The surface this binder covered was a largely hydrophobic patch with polar edges, formed mainly by two helical stretches of an ArsR family transcriptional regulator from Actinomycetaceae. All structures and binding effects here were computed rather than measured, and may be mistaken.

The target sequence: MLTIDSRLDVMNRLGRAMADPTRSKILMTLLDGPSYPAVLSRELNLTRSNVSNHLTCLRDCGIVIGEPEGRQTRYEIADPHLAAALVALVDVTLAVDEHAPCVDSACTVPGSCGTGVEA

The starting minibinder, 70 residues long: SSREKMRRLAENLERFFEENPEASVREAFRFFRRQAREIRLNRAEMREGLDVFLGFALLHLAAQARRRDQ

This is the structural model for those sequences.
Amino acid sequence: MLTIDSRLDVMNRLGRAMADPTRSKILMTLLDGPSYPAVLSRELNLTRSNVSNHLTCLRDCGIVIGEPEGRQTRYEIADPHLAAALVALVDVTLAVDEHAPCVDSACTVPGSCGTGVEA
Amino acid sequence: SSREKMRRLAENLERFFEENPEASVREAFRFFRRQAREIRLNRAEMREGLDVFLGFALLHLAAQARRRDQ
């Protein structure tokens, strides 16, 4: 049974998990199908421990699941409806031409986000 | 306080999505921006509010997808 404060915290964590640039790349890759830490590490040029830490975060938030497969773990989006939701978020151009949300901690200028270049 | 502002934001977003189950992300984002102004979120609170909004928006879209499969 969840209070409003608990629901707020769940939503905050879920949003934060998706907003991280590295986790976003991992999620985009998983939208194309299941993958493995070794594959993600190679494809995204990240250390295996870094990939594993990000996958653990996504799994703890309920966005992905991991299934043991021999000596490796196969990761995929936890649910097909969740996958469809992620695709829909990508397909909808969220006011990028007007007021794109700034999710980068280094971005302090409204309307200028994700590049590090000030307008 | 910032916690109270986030609680108000979350309650308003929940109500919006409950009352507008077919709302687009664009419509929901416009509502979020109005709420941010009315509640007077500062820069740090806006950052947290965006994360909260993204969480609700993801679940809203997943629910839409689930209904389409039924």

Each candidate carried substitutions in the binder and was compared with the working design, the best one so far.

We begin with D51E and V52T, in the binder's third helix. D51 had rested on the target's G15 and R16, and V52 on its L8 and N12. The predicted call: better. Both new side chains hydrogen-bonded to target N12, while T52 still touched L8. Pairing with that polar amide probably helped, and both substitutions entered the working design.

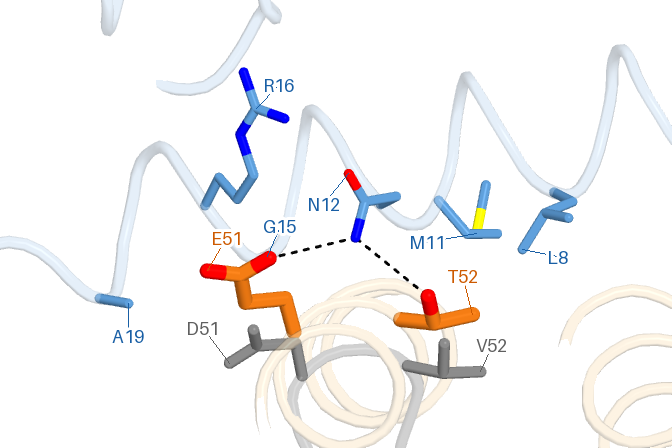
D51E and V52T near target L8, N12 and R16, with old side chains gray, new ones orange and target residues blue. Only one of the repeated predictions is pictured each time, with dashes for its possible hydrogen bonds; the text follows the consensus of the predictions, so the two can differ.

Next came V25L and A65N. V25, in the second helix, had touched target L89 and V92, and A65 had touched target H81. With the working design as the baseline, the pair lowered predicted affinity. L25 kept the same partners and N65 added a hydrogen bond to the backbone of target H81, so the extra bulk may have been the problem.

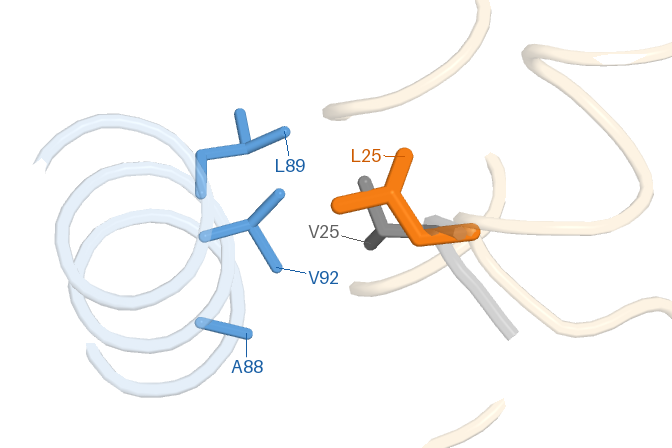
V25L beside target A88, L89 and V92.

R7E and V25N altered the binder's R7, which had touched target I4 and formed a salt bridge with target D5, and the same hydrophobic valine. This variant was modelled as a far weaker binder. No reliable bound arrangement emerged. An acid facing an acid, or an amide in a greasy spot, could each have been responsible.

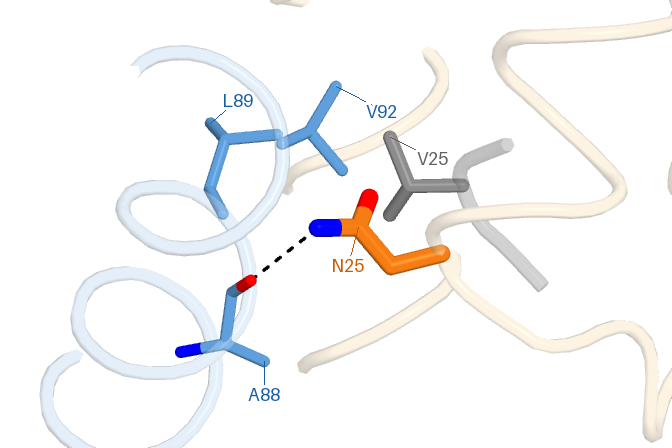
V25N with target A88, L89 and V92.

R43F and E48T replaced an arginine with no lasting target contact and a glutamate whose backbone hydrogen-bonded to target N12. Checked in silico, they looked like a wash. F43 found no steady partner and T48 kept the backbone bond, suggesting that neither original side chain was essential. The pair was left behind.

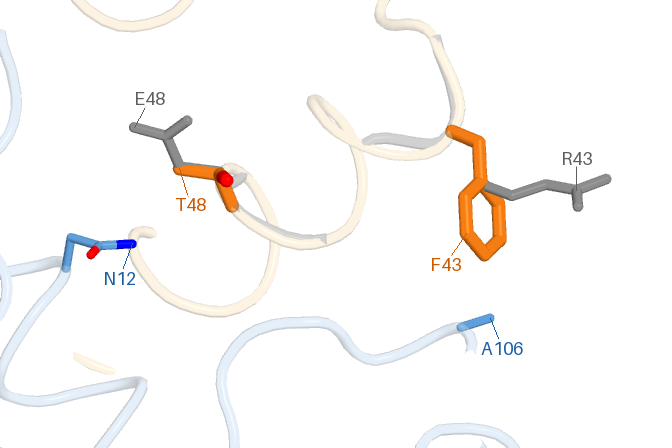
R43F and E48T near target N12 and A106, with the old binder overlaid on the new pose.

E11F and T52L changed E11, which lay against target I4 from the first helix, and T52, the partner of target L8 and N12. With these made, the binder was expected to grip more loosely. F11 only grazed I4, L52 leaned on target M11 and N12, and binder positions 48, 51 and 52 all lost their hydrogen bonds to N12. Losing that network was a plausible cause.

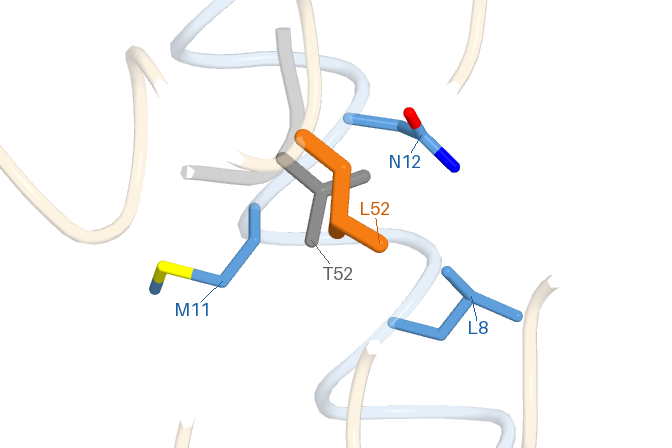
T52L among target L8, M11 and N12.

Then came L54M and L59M. L54 had just brushed target G15 and M18, while L59 sat on target M11 and L14. Judged against the working design, the predicted hold was neither firmer nor looser. M54 reached target L89 and M59 kept the leucine's partners. These flexible hydrophobic replacements seemed tolerated, but were not kept.

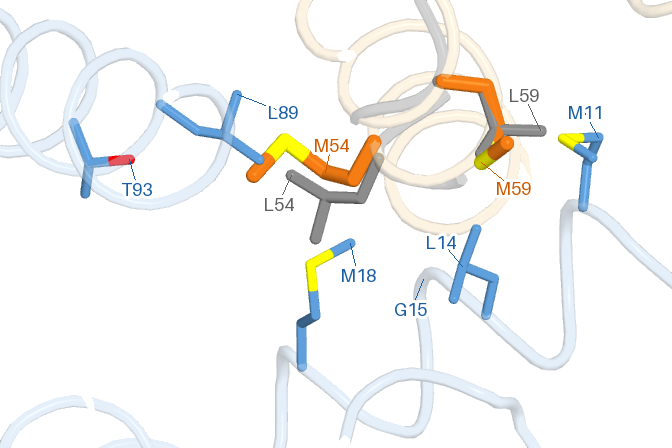
L54M and L59M with target M11, L14, G15, M18 and L89.

E11V and F56Y involved E11, against target I4, and F56, against target M11. The computed call: better. The partners stayed the same, so contacts alone did not explain the gain, though valine is a natural neighbor for isoleucine and tyrosine preserves an aromatic ring. Both joined the working design.

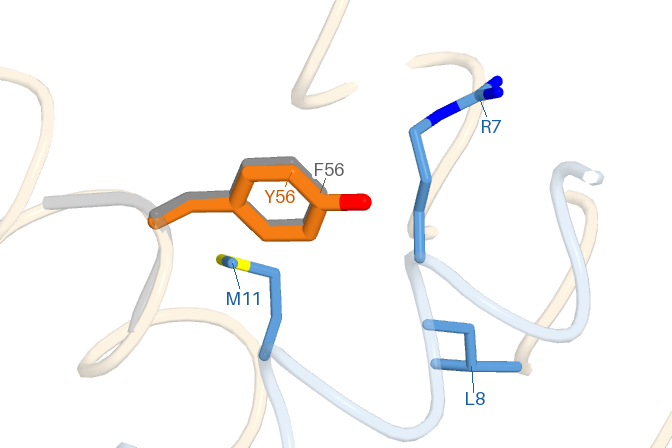
F56Y near target R7, L8 and M11.

R3E and E51A followed. The binder's R3 had formed salt bridges with target D5 and D9, bonded to the D5 backbone and touched L8; E51 had engaged target N12 and R16. Relative to the working design, predicted affinity fell. E3 made no lasting contact and A51 touched only target G15. A new salt bridge from binder E48 to target R16 apparently could not compensate.

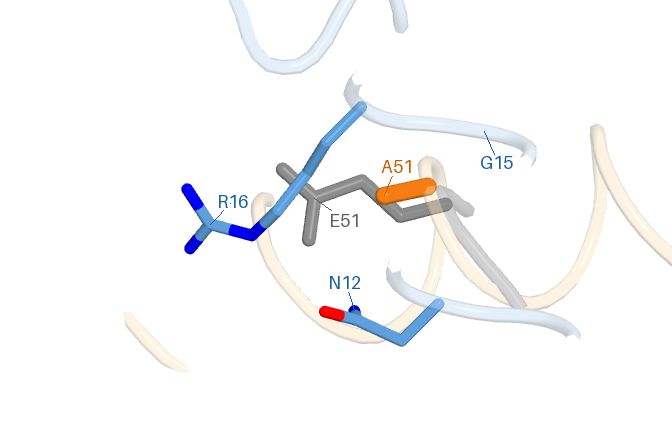
E51A beside target N12, G15 and R16.

E51F and D69A removed two hydrogen-bonding side chains, one to target N12 and one to target H81. Set against the working design, the variant was predicted to be an equivalent binder. F51 spread over target G15, R16 and A19, A69 scarcely reached H81, and binder E48 engaged target N12 and R16. Gains may have balanced losses, and the working design stayed unchanged.

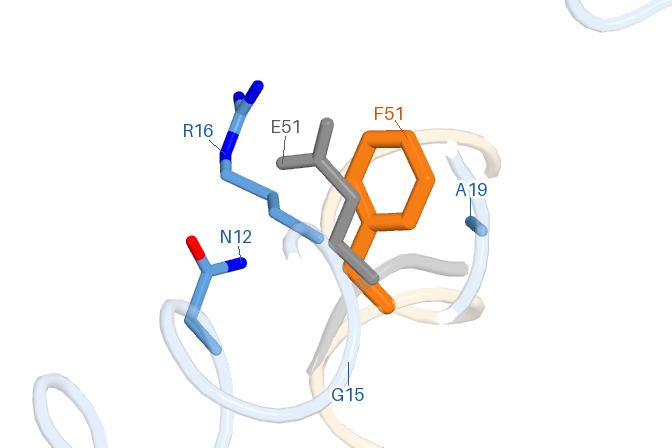
E51F with target N12, G15, R16 and A19.

E48D and D69N addressed E48, bonded through its backbone to target N12, and D69, bonded to target H81. In silico, this looked like a downgrade. Both bonds survived, but the binder shifted, its E51 losing target N12 and its A62 losing target L82. The altered seating may have mattered more than either local contact.

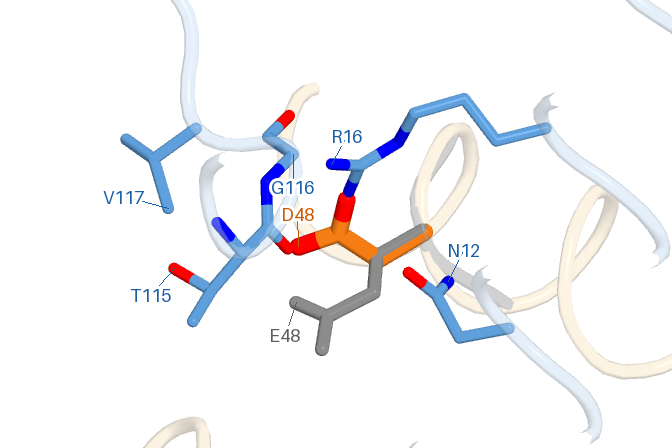
E48D near target N12 and R16, with the old binder overlaid on the new pose.

R3E was also paired with L61F. R3 had held the target's acidic D5 and D9, and L61 had lain across its A85, A88 and L89. The binder was then expected to grip less tightly. E3 again lost its footing, and F61 gave up target A88. Charge reversal was a likely contributor, though the ring may also have fitted poorly.

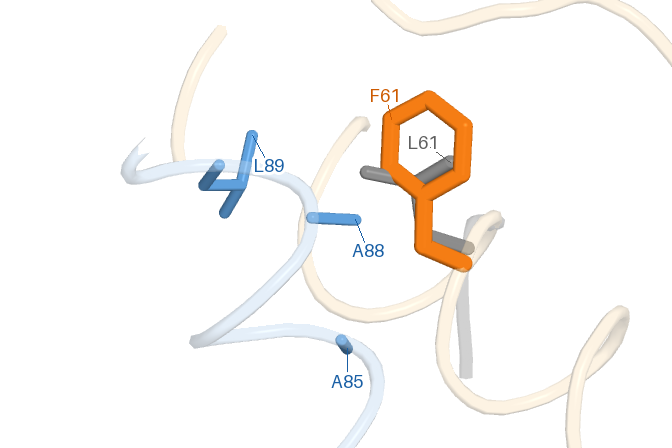
L61F against target A85, A88 and L89.

L54I and L61I swapped two leucines for their isomer, one skimming target G15 and M18, the other covering target A85, A88 and L89. The modelled hold was far looser than the working design's. I54 settled onto G15 and M18, but I61 retained only A85. Branching close to the backbone may have suited this helix and its packing poorly.

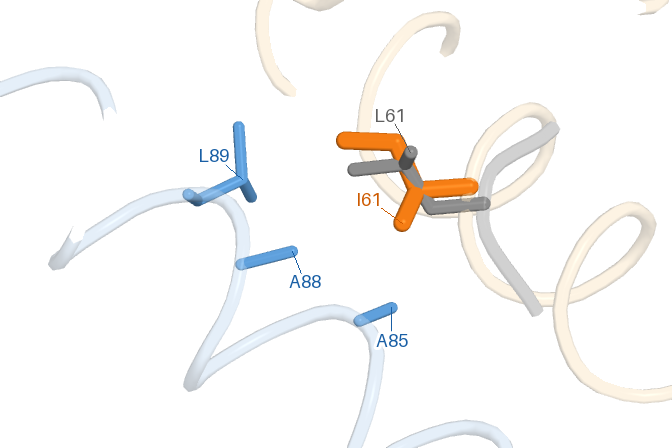
L61I with target A85, A88 and L89.

E51R and L58M changed E51, by target N12 and R16, and L58, nestled among target L14, M18, L82, A85, L86 and L89. The predicted call: worse. M58 kept all those neighbors, while R51 lacked the bond to N12 and lay against G15 and R16. Arginine beside arginine, or a subtly poorer pocket fit, could explain it.

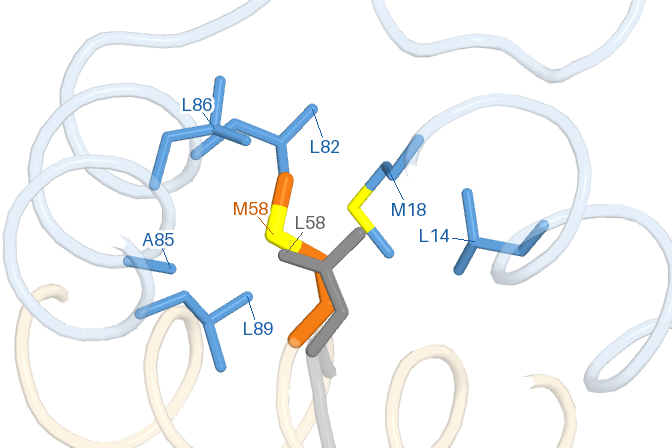
L58M amid target L14, M18, L82, A85, L86 and L89.

V25A and M46G trimmed V25, which had touched target L89 and V92, and M46, which had no persistent partner. With the working design as the baseline, they raised predicted affinity. A25 met target A88, and G46 grazed target T108 and P110. Binder F29 gained target V92 and binder L54 gained target L89, although L61 let go of A88. Smaller side chains perhaps let the helices settle more favorably, and both were carried forward.

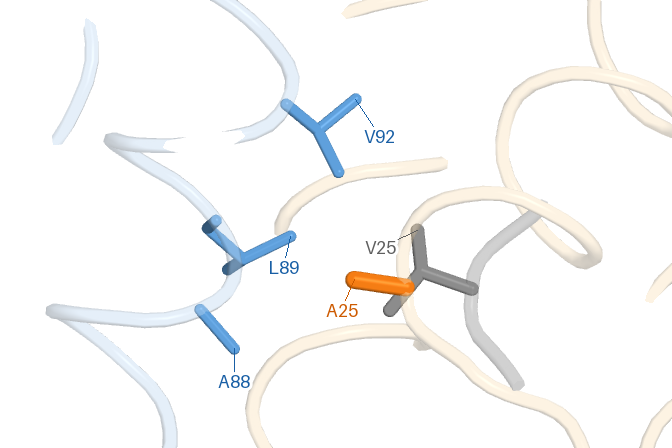
V25A beside target A88, L89 and V92.

R7P and L61M replaced the binder's R7, partner of target I4 and D5, and L61, now on target A85 and L89. The variant was modelled as a weaker binder. P7 touched only target L8, binder R3 lost its salt bridges, and M61 traded target L89 for A88. Proline may have disturbed the first helix as well as removing a useful charge.

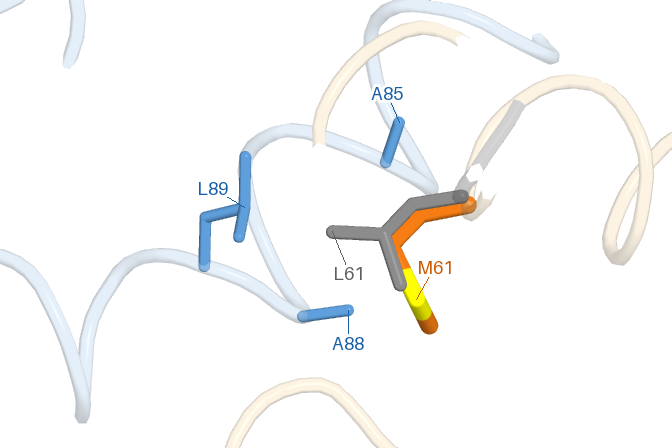
L61M near target A85, A88 and L89.

F32L and L58R changed F32, which rested on target V109, and L58, in the hydrophobic pocket around target L14, M18 and L86. Checked in silico, this looked like a major downgrade. The prediction offered no trustworthy placement. Forcing a charge into that pocket was the likeliest cause, though F32L was never tested alone.

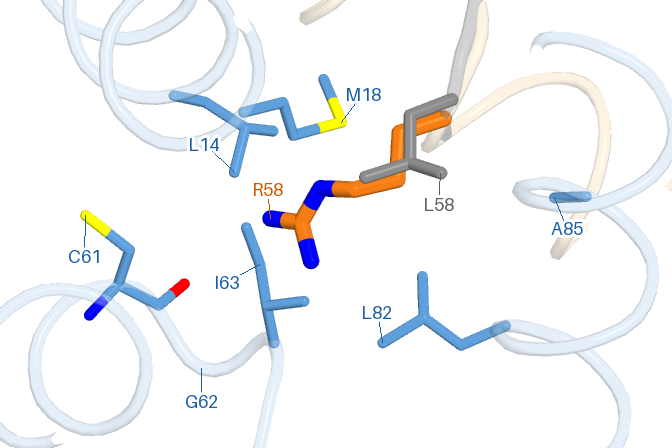
L58R near target L14, M18, L82 and A85, with the variant overlaid on the earlier design's pose.

L41F and Y56L altered L41, a loop residue brushing target T108, and Y56, on target M11. With these made, the expected grip was looser. F41 bonded to T108 through its backbone and L56 still touched M11, but binder A10 lost target I4 and L8. An aromatic ring at 56 may have helped seat the first helix.

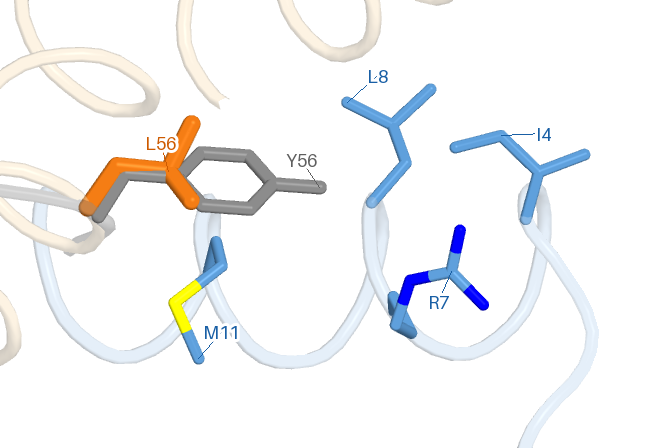
Y56L with target I4, R7, L8 and M11.

The best design overall carried E11V, V25A, M46G, D51E, V52T and F56Y. It had a confidently modelled interface and was predicted to bind far better than the start, though paired testing left individual credit unresolved.

Its sequence: SSREKMRRLAVNLERFFEENPEASAREAFRFFRRQAREIRLNRAEGREGLETFLGYALLHLAAQARRRDQ

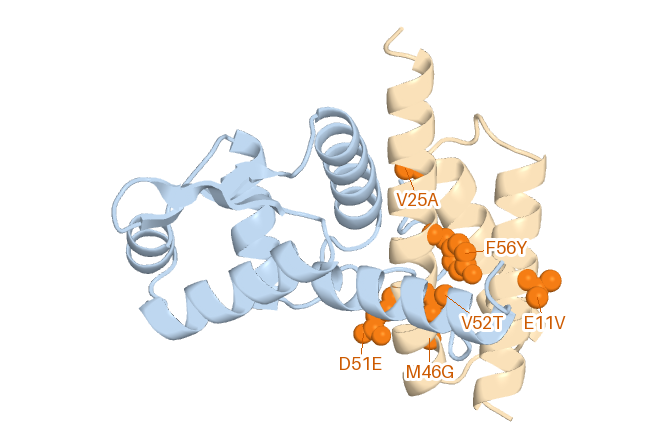
The final complex, target pale blue and binder pale orange, with side chains that differ from the start as orange spheres.

So what did this target want? The predictions favored a hydrophobic center, with binder L58 in the pocket, L61 over target A85 and L89, leucine or methionine at 54 and 59, and an aromatic at 56 against target M11. They favored small side chains at binder positions 25 and 46, and valine at 11. At the edges, they favored binder R3 and R7 facing target D5 and D9, and T52 bonding to target N12, helped by E51, although 51 was more forgiving. They argued against acids at 3 or 7, proline at 7, a charge at 58, larger or polar residues at 25, and reshaping the leucine at 61.